The target is a DUF192 domain-containing protein from Pseudomonadota.

Target sequence: MRLKHLGIIFLSIYSAFGFAEIDCAEDYSYDKNSKSCVKFLTSDSDRKKGLMFKKELKPNHELHFLWKNEQLRCMWMKNTSIPIDILFIDQDKELVLEKGIPYSKERICHEAIIVVEANRGELSKKFGLNYQ

Starting binder sequence: ERVPGSGLSREEFEEVVERAYAELPPEAREILAEMGPEADASKLPSRVKRAVRRLIKEHSGGEFEQEGFQEFVRELAARVKREAE

Predicted starting complex, target first:
Amino acid sequence: MRLKHLGIIFLSIYSAFGFAEIDCAEDYSYDKNSKSCVKFLTSDSDRKKGLMFKKELKPNHELHFLWKNEQLRCMWMKNTSIPIDILFIDQDKELVLEKGIPYSKERICHEAIIVVEANRGELSKKFGLNYQ
Amino acid sequence: ERVPGSGLSREEFEEVVERAYAELPPEAREILAEMGPEADASKLPSRVKRAVRRLIKEHSGGEFEQEGFQEFVRELAARVKREAE
Repeated sequence: MRLKHLGIIFLSIYSAFGFAEIDCAEDYSYDKNSKSCVKFLTSDSDRKKGLMFKKELKPNHELHFLWKNEQLRCMWMKNTSIPIDILFIDQDKELVLEKGIPYSKERICHEAIIVVEANRGELSKKFGLNYQ
Repeated sequence: ERVPGSGLSREEFEEVVERAYAELPPEAREILAEMGPEADASKLPSRVKRAVRRLIKEHSGGEFEQEGFQEFVRELAARVKREAE
């Protein structure tokens, strides 16, 4: 007596919203709300370091600079080689998008409670925004 | 003699206040008039803070630290109140 084994074809043919098997880089975690791999920066030292000395940022990876209160937030590209989008989000949820030009020492300052950094073009596309 | 958080002398600081006052958008003027000389900058709507920050940069060439910004908002509100009287 032999049992015939039916082959079960396992098809992972659906990757809803791009969630299937997303491997985030070290220190990043998938964030459902932003639909990206996110590193949350909540301390002064982490925020100051940002993307300095990094050679790359993987696609769909974001830094979220978080504060408890809105204030003038100044960002710059000191020691930062990666071309980036810099998105300022104020407490009333208005958005301002800037270009981060590699190695620029120009301070880019806006009132914000959150700042998001990503590869050049990614936040422009995600939010349908023009650069300031 | 420097106004803390601004990098300006008192005279320079007052000149920037007067120039910002002259270009103050109507909504910002109304809100500052309502708050008065005891205005707390942290209570301003973000759009008003942005307008005041833009005027500071245009007329001083730089940014103020939070302490200088708070002082500027108070003096700007006082200037608006003088007009209303």

None of these binders has been made or tested, so every structure and every effect on binding is a prediction.

## K to R at position 49

One would expect the mutant with K to R at binder position 49 to bind more weakly than the parent sequence, here the starting binder. K49, on helix 3, forms a salt bridge with target E70 and packs against target E111. R keeps the charge, yet the mutant has no reliable docking. The longer side chain and broader tip of R may fit this site less well.

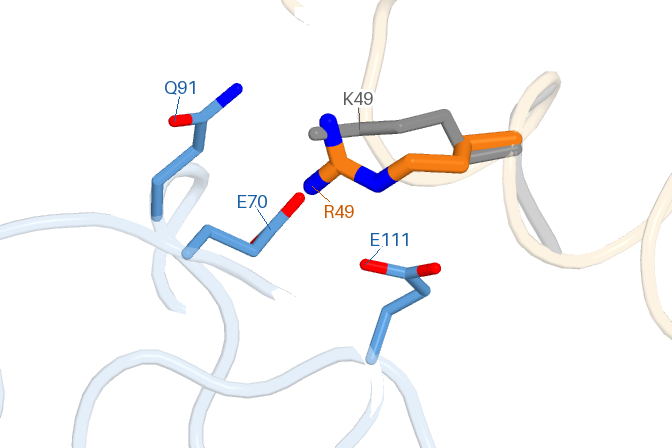
K to R at position 49, laid onto the parent's pose near target E70, Q91 and E111, with the old side chain gray, the new one orange and target residues blue. Dashes in these pictures mark polar contacts in a single prediction; a bond that most other predictions lack is treated as absent in the text.

## P to N at position 45, K to N at position 49

The mutant combining P to N at position 45 with K to N at position 49 is predicted to bind less strongly. Loop residue P45 only grazes target D92, while K49 pairs with target E70. The mutant's placement is uncertain. A short, neutral N cannot make that salt bridge, but losing the rigid proline could also matter.

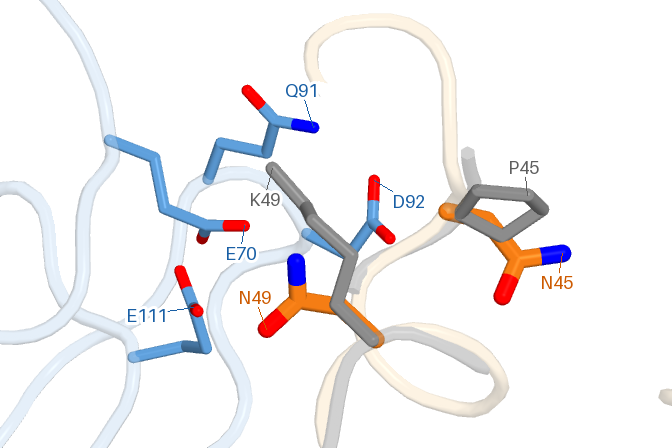
P to N at position 45 and K to N at position 49, laid onto the parent's pose near target E70, Q91, D92 and E111.

## L to M at position 44

With L to M at position 44, the target is predicted to be engaged about as well as by the parent sequence. Both hydrophobic residues merely brush target Q91 from this loop position. The mutation is not kept.

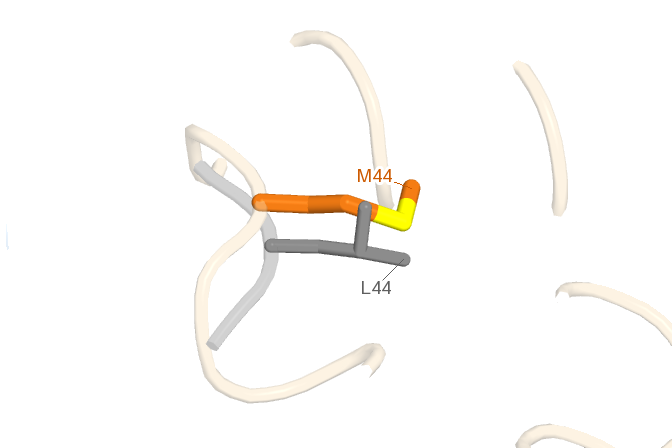
L to M at position 44, with no target residue close enough to draw.

## P to I at position 45, E to Y at position 63

If P to I at position 45 and E to Y at position 63 are made together, the binder is expected to bind worse. In the parent sequence, P45 lightly touches target D92, and loop residue E63 rests on target L72 and C109. The mutant finds no dependable arrangement on the target, and either mutation could be responsible.

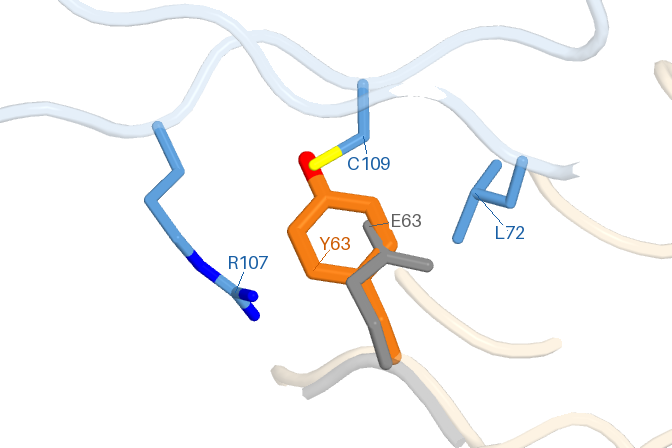
E to Y at position 63, near target L72, R107 and C109.

## A to L at position 41, L to M at position 44

The mutant with A to L at position 41 and L to M at position 44 looks, in the model, like a better binder than the parent sequence. Loop position 41 has no lasting target contact as either residue, but position 44 goes from brushing target Q91 to hydrogen bonding with it through the binder's backbone. Since M44 alone makes little difference, L41 may help settle the loop, by itself or with M44. Both mutations enter the parent sequence.

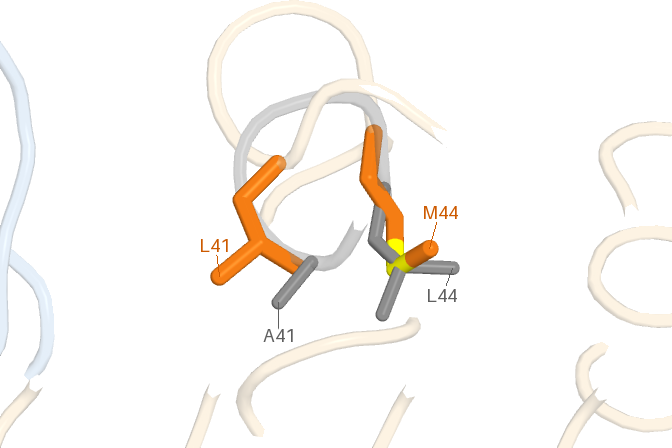
A to L at position 41 and L to M at position 44, with no target residue close enough to draw.

## E to W at position 63, K to R at position 81

One would expect E to W at position 63, together with K to R at position 81, to make binding much weaker. E63 lies against target L72 and C109, whereas K81, on helix 4, has no regular contact with the target. The mutant cannot be placed with confidence, and the contacts do not show which mutation is at fault.

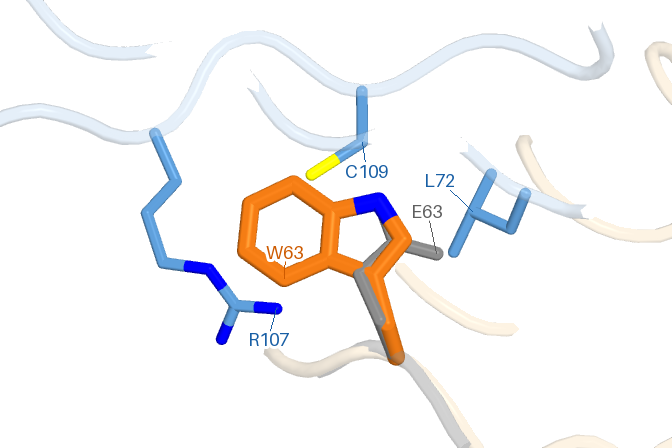
E to W at position 63, near target L72, R107 and C109.

## K to L at position 49

The mutant with K to L at position 49 is predicted to bind far less strongly. L has no charge to pair with target E70 and puts a nonpolar group beside target E111, and no reliable complex emerges. Given that R also fares poorly, this acidic site seems to need both the charge and the shape of K.

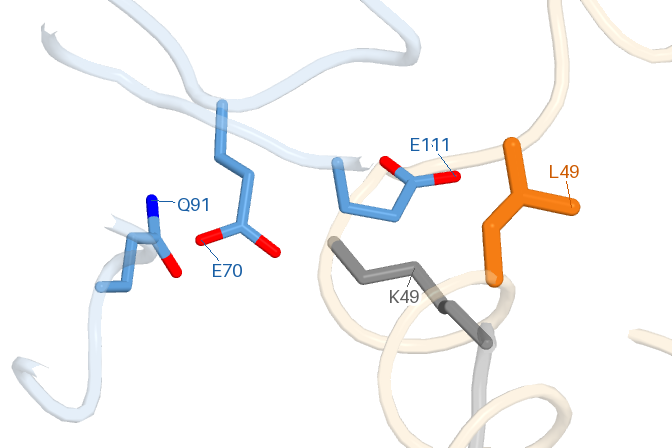
K to L at position 49, near target E70, Q91 and E111.

## R to E at position 50, E to W at position 63

With R to E at position 50 and E to W at position 63, the target is predicted to be engaged better than by the parent sequence. R50, on helix 3, forms a salt bridge with target D90 and packs against target E111. E50 instead leans on target H110 and hydrogen bonds to both H110 and the backbone of E111, a suitable role for a carboxylate.

W63 meets the same target residues as E63, L72 and C109, but offers them a broad nonpolar ring. This mutant cannot apportion the gain, though it shows that the effect of introducing W63 depends on what accompanies it. Both mutations are carried forward.

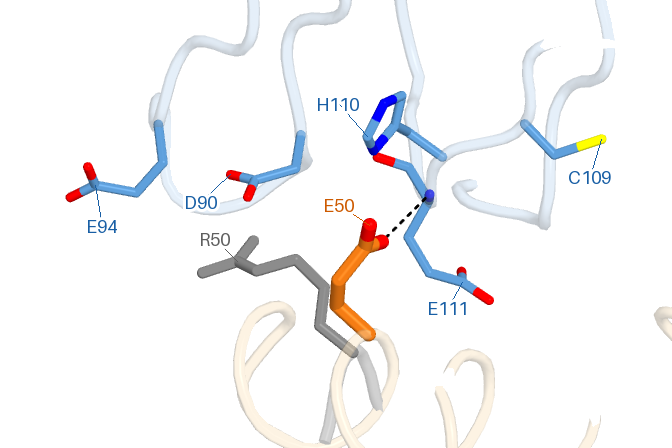
R to E at position 50, near target D90, E94, C109, H110 and E111.

## S to D at position 42

If S to D at position 42 is made, the binder is expected to bind better. Both residues hydrogen bond to target Q91 through their backbone, so the contacts do not explain the gain. D may steady the local shape of the loop. It joins the parent sequence.

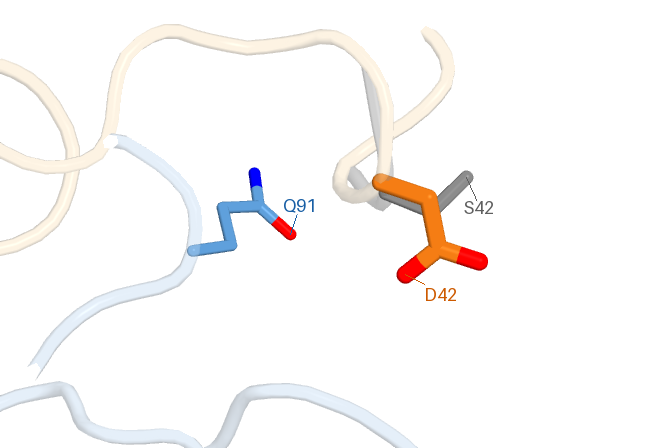
S to D at position 42, near target Q91.

## P to L at position 45, E to F at position 50

The mutant with P to L at position 45 and E to F at position 50 looks, by prediction, like a far worse binder than the parent sequence. Its docking is uncertain. F cannot reproduce the side-chain hydrogen bonds from E50 to target H110 and E111, while L removes the proline beside target D92. Replacing P45 with N, I or L accompanies a predicted loss each time, but always with a second mutation.

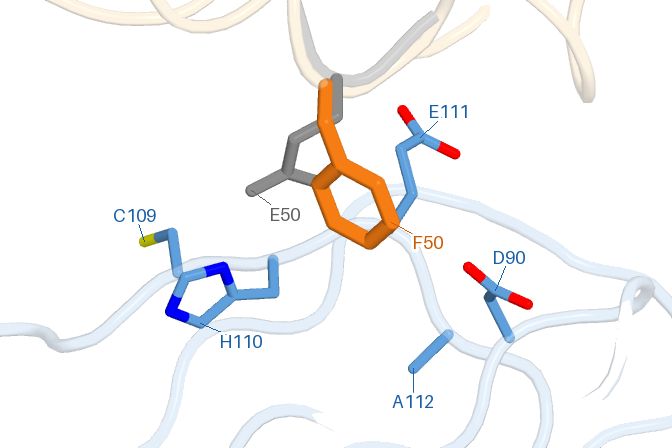
E to F at position 50, laid onto the parent's pose near target D90, C109, H110, E111 and A112.

## E to R at position 50, I to V at position 56

One would expect the mutant with E to R at position 50 and I to V at position 56 to bind much more weakly. R50 regains its salt bridge with target D90 and its packing on target E111, but gives up the hydrogen bonds of E50. Elsewhere, binder D42 loses its backbone bond to target Q91, and binder R53 stops packing on E111. Restoring a salt bridge is evidently no guarantee of a gain. Position 56, on helix 3, has no stable target contact either way, although the smaller V could disturb the binder's own packing and share the blame.

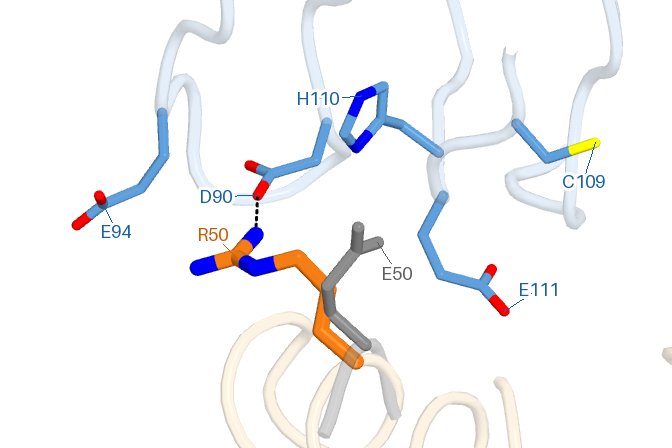
E to R at position 50, near target D90, E94, C109, H110 and E111.

## A to V at position 39

The mutant with A to V at position 39 is computed to bind about as strongly as the parent sequence. Neither residue keeps contact with the target, and the loop seems to tolerate the extra bulk. A39 stays.

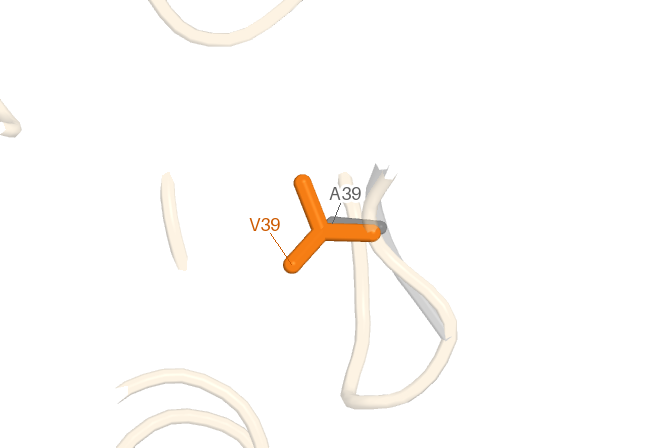
A to V at position 39, with no target residue close enough to draw.

## E to R at position 34

With E to R at position 34, the target is predicted to be engaged far worse than by the parent sequence. E34, on helix 2, has no persistent target contact, yet the mutant lacks a dependable docking. The contacts offer no explanation; the charge reversal may upset interactions within the binder.

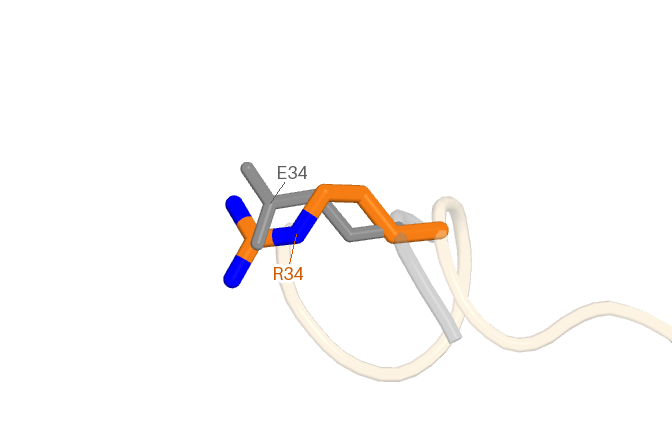
E to R at position 34, with no target residue close enough to draw.

## G to H at position 62

If G to H at position 62 is made, the binder is expected to bind better. Neither residue holds a contact with the target, so the cause is unclear. Replacing a flexible glycine could restrain the loop that presents binder W63. H62 becomes part of the parent sequence.

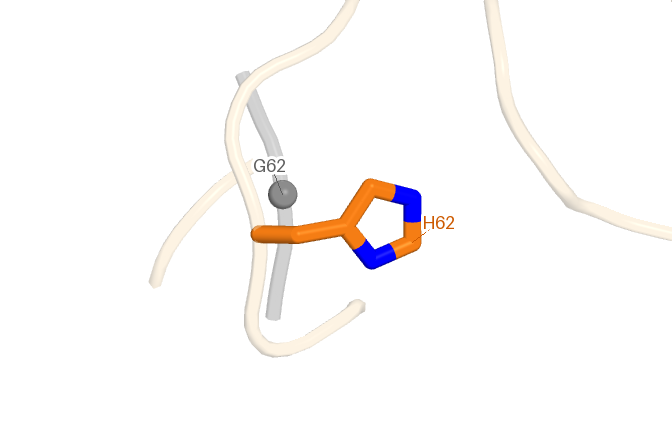
G to H at position 62, with no target residue close enough to draw.

## R to A at position 54

The mutant with R to A at position 54 looks, in the model, like a worse binder than the parent sequence. R54 reaches from helix 3 to hydrogen bond with target H110 and the backbone of target C109, and A makes neither bond. Binder E50 picks up packing on target E111 while binder R53 loses it, a shift that apparently does not compensate.

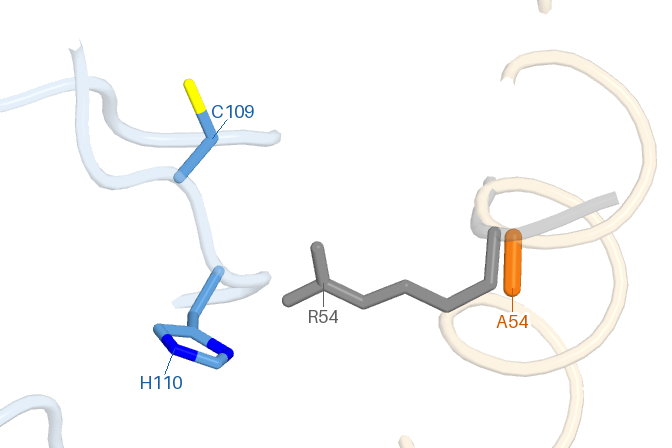
R to A at position 54, near target C109 and H110.

## R to T at position 54

One would expect R to T at position 54 to weaken binding. T can form hydrogen bonds, but like A it keeps no contact with target C109 or H110. The position seems to need reach as well as polarity, so R54 stays.

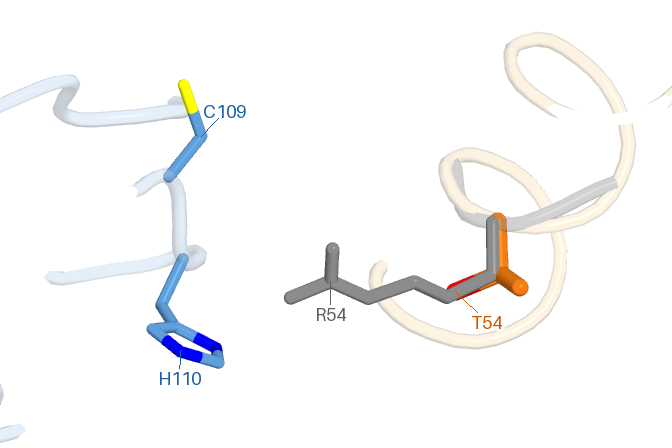
R to T at position 54, near target C109 and H110.

## W to E at position 63

The mutant with W to E at position 63 is predicted to bind far less strongly. Without the ring lying on target L72 and C109, it has no reliable docking. This single reversion shows that W63 matters in the present parent sequence, plausibly because it covers that nonpolar patch better than a charged E.

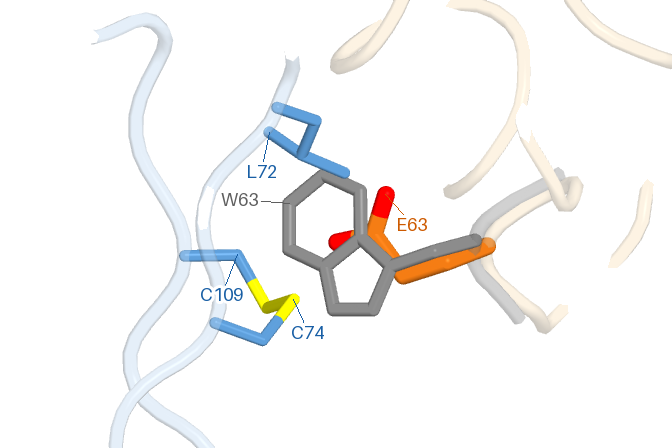
W to E at position 63, near target L72, C74 and C109.

## What the target wants from a binder

The best design is the mutant that adds H62, and it is predicted to bind far better than the starting binder. It carries the new residues L41, D42, M44, E50, H62 and W63.

Final binder sequence: ERVPGSGLSREEFEEVVERAYAELPPEAREILAEMGPEADLDKMPSRVKEAVRRLIKEHSGHWFEQEGFQEFVRELAARVKREAE

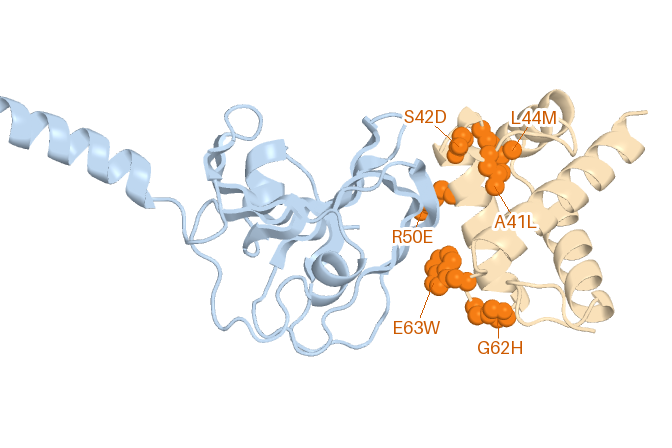
The final complex, with the target pale blue, the binder pale orange and the side chains that differ from the start as orange spheres.

The predictions favor a polar helix 3 set against the target's strands. They prefer K at binder position 49 for target E70, E at 50 for target H110 and the E111 backbone, and a long hydrogen-bond donor, R, at 54 for target C109 and H110. Binder S46 hydrogen bonds to target E70 and D92, and binder R53 pairs with target E111 and packs on L72, though neither position is varied here.

Around this helix, the models favor W at binder position 63 over target L72 and C109, in a design that also has E50. The backbones of binder D42 and M44 hold target Q91, and binder Q66 rests on target Q71. L41 alongside M44, and H62, appear to help without steady target contacts of their own.

The predictions argue against replacing K49, even with R, shortening R54, returning W63 to E, or changing E34 to R. They also suggest caution over replacing P45 or putting F or R at position 50, although that evidence comes only from paired mutations.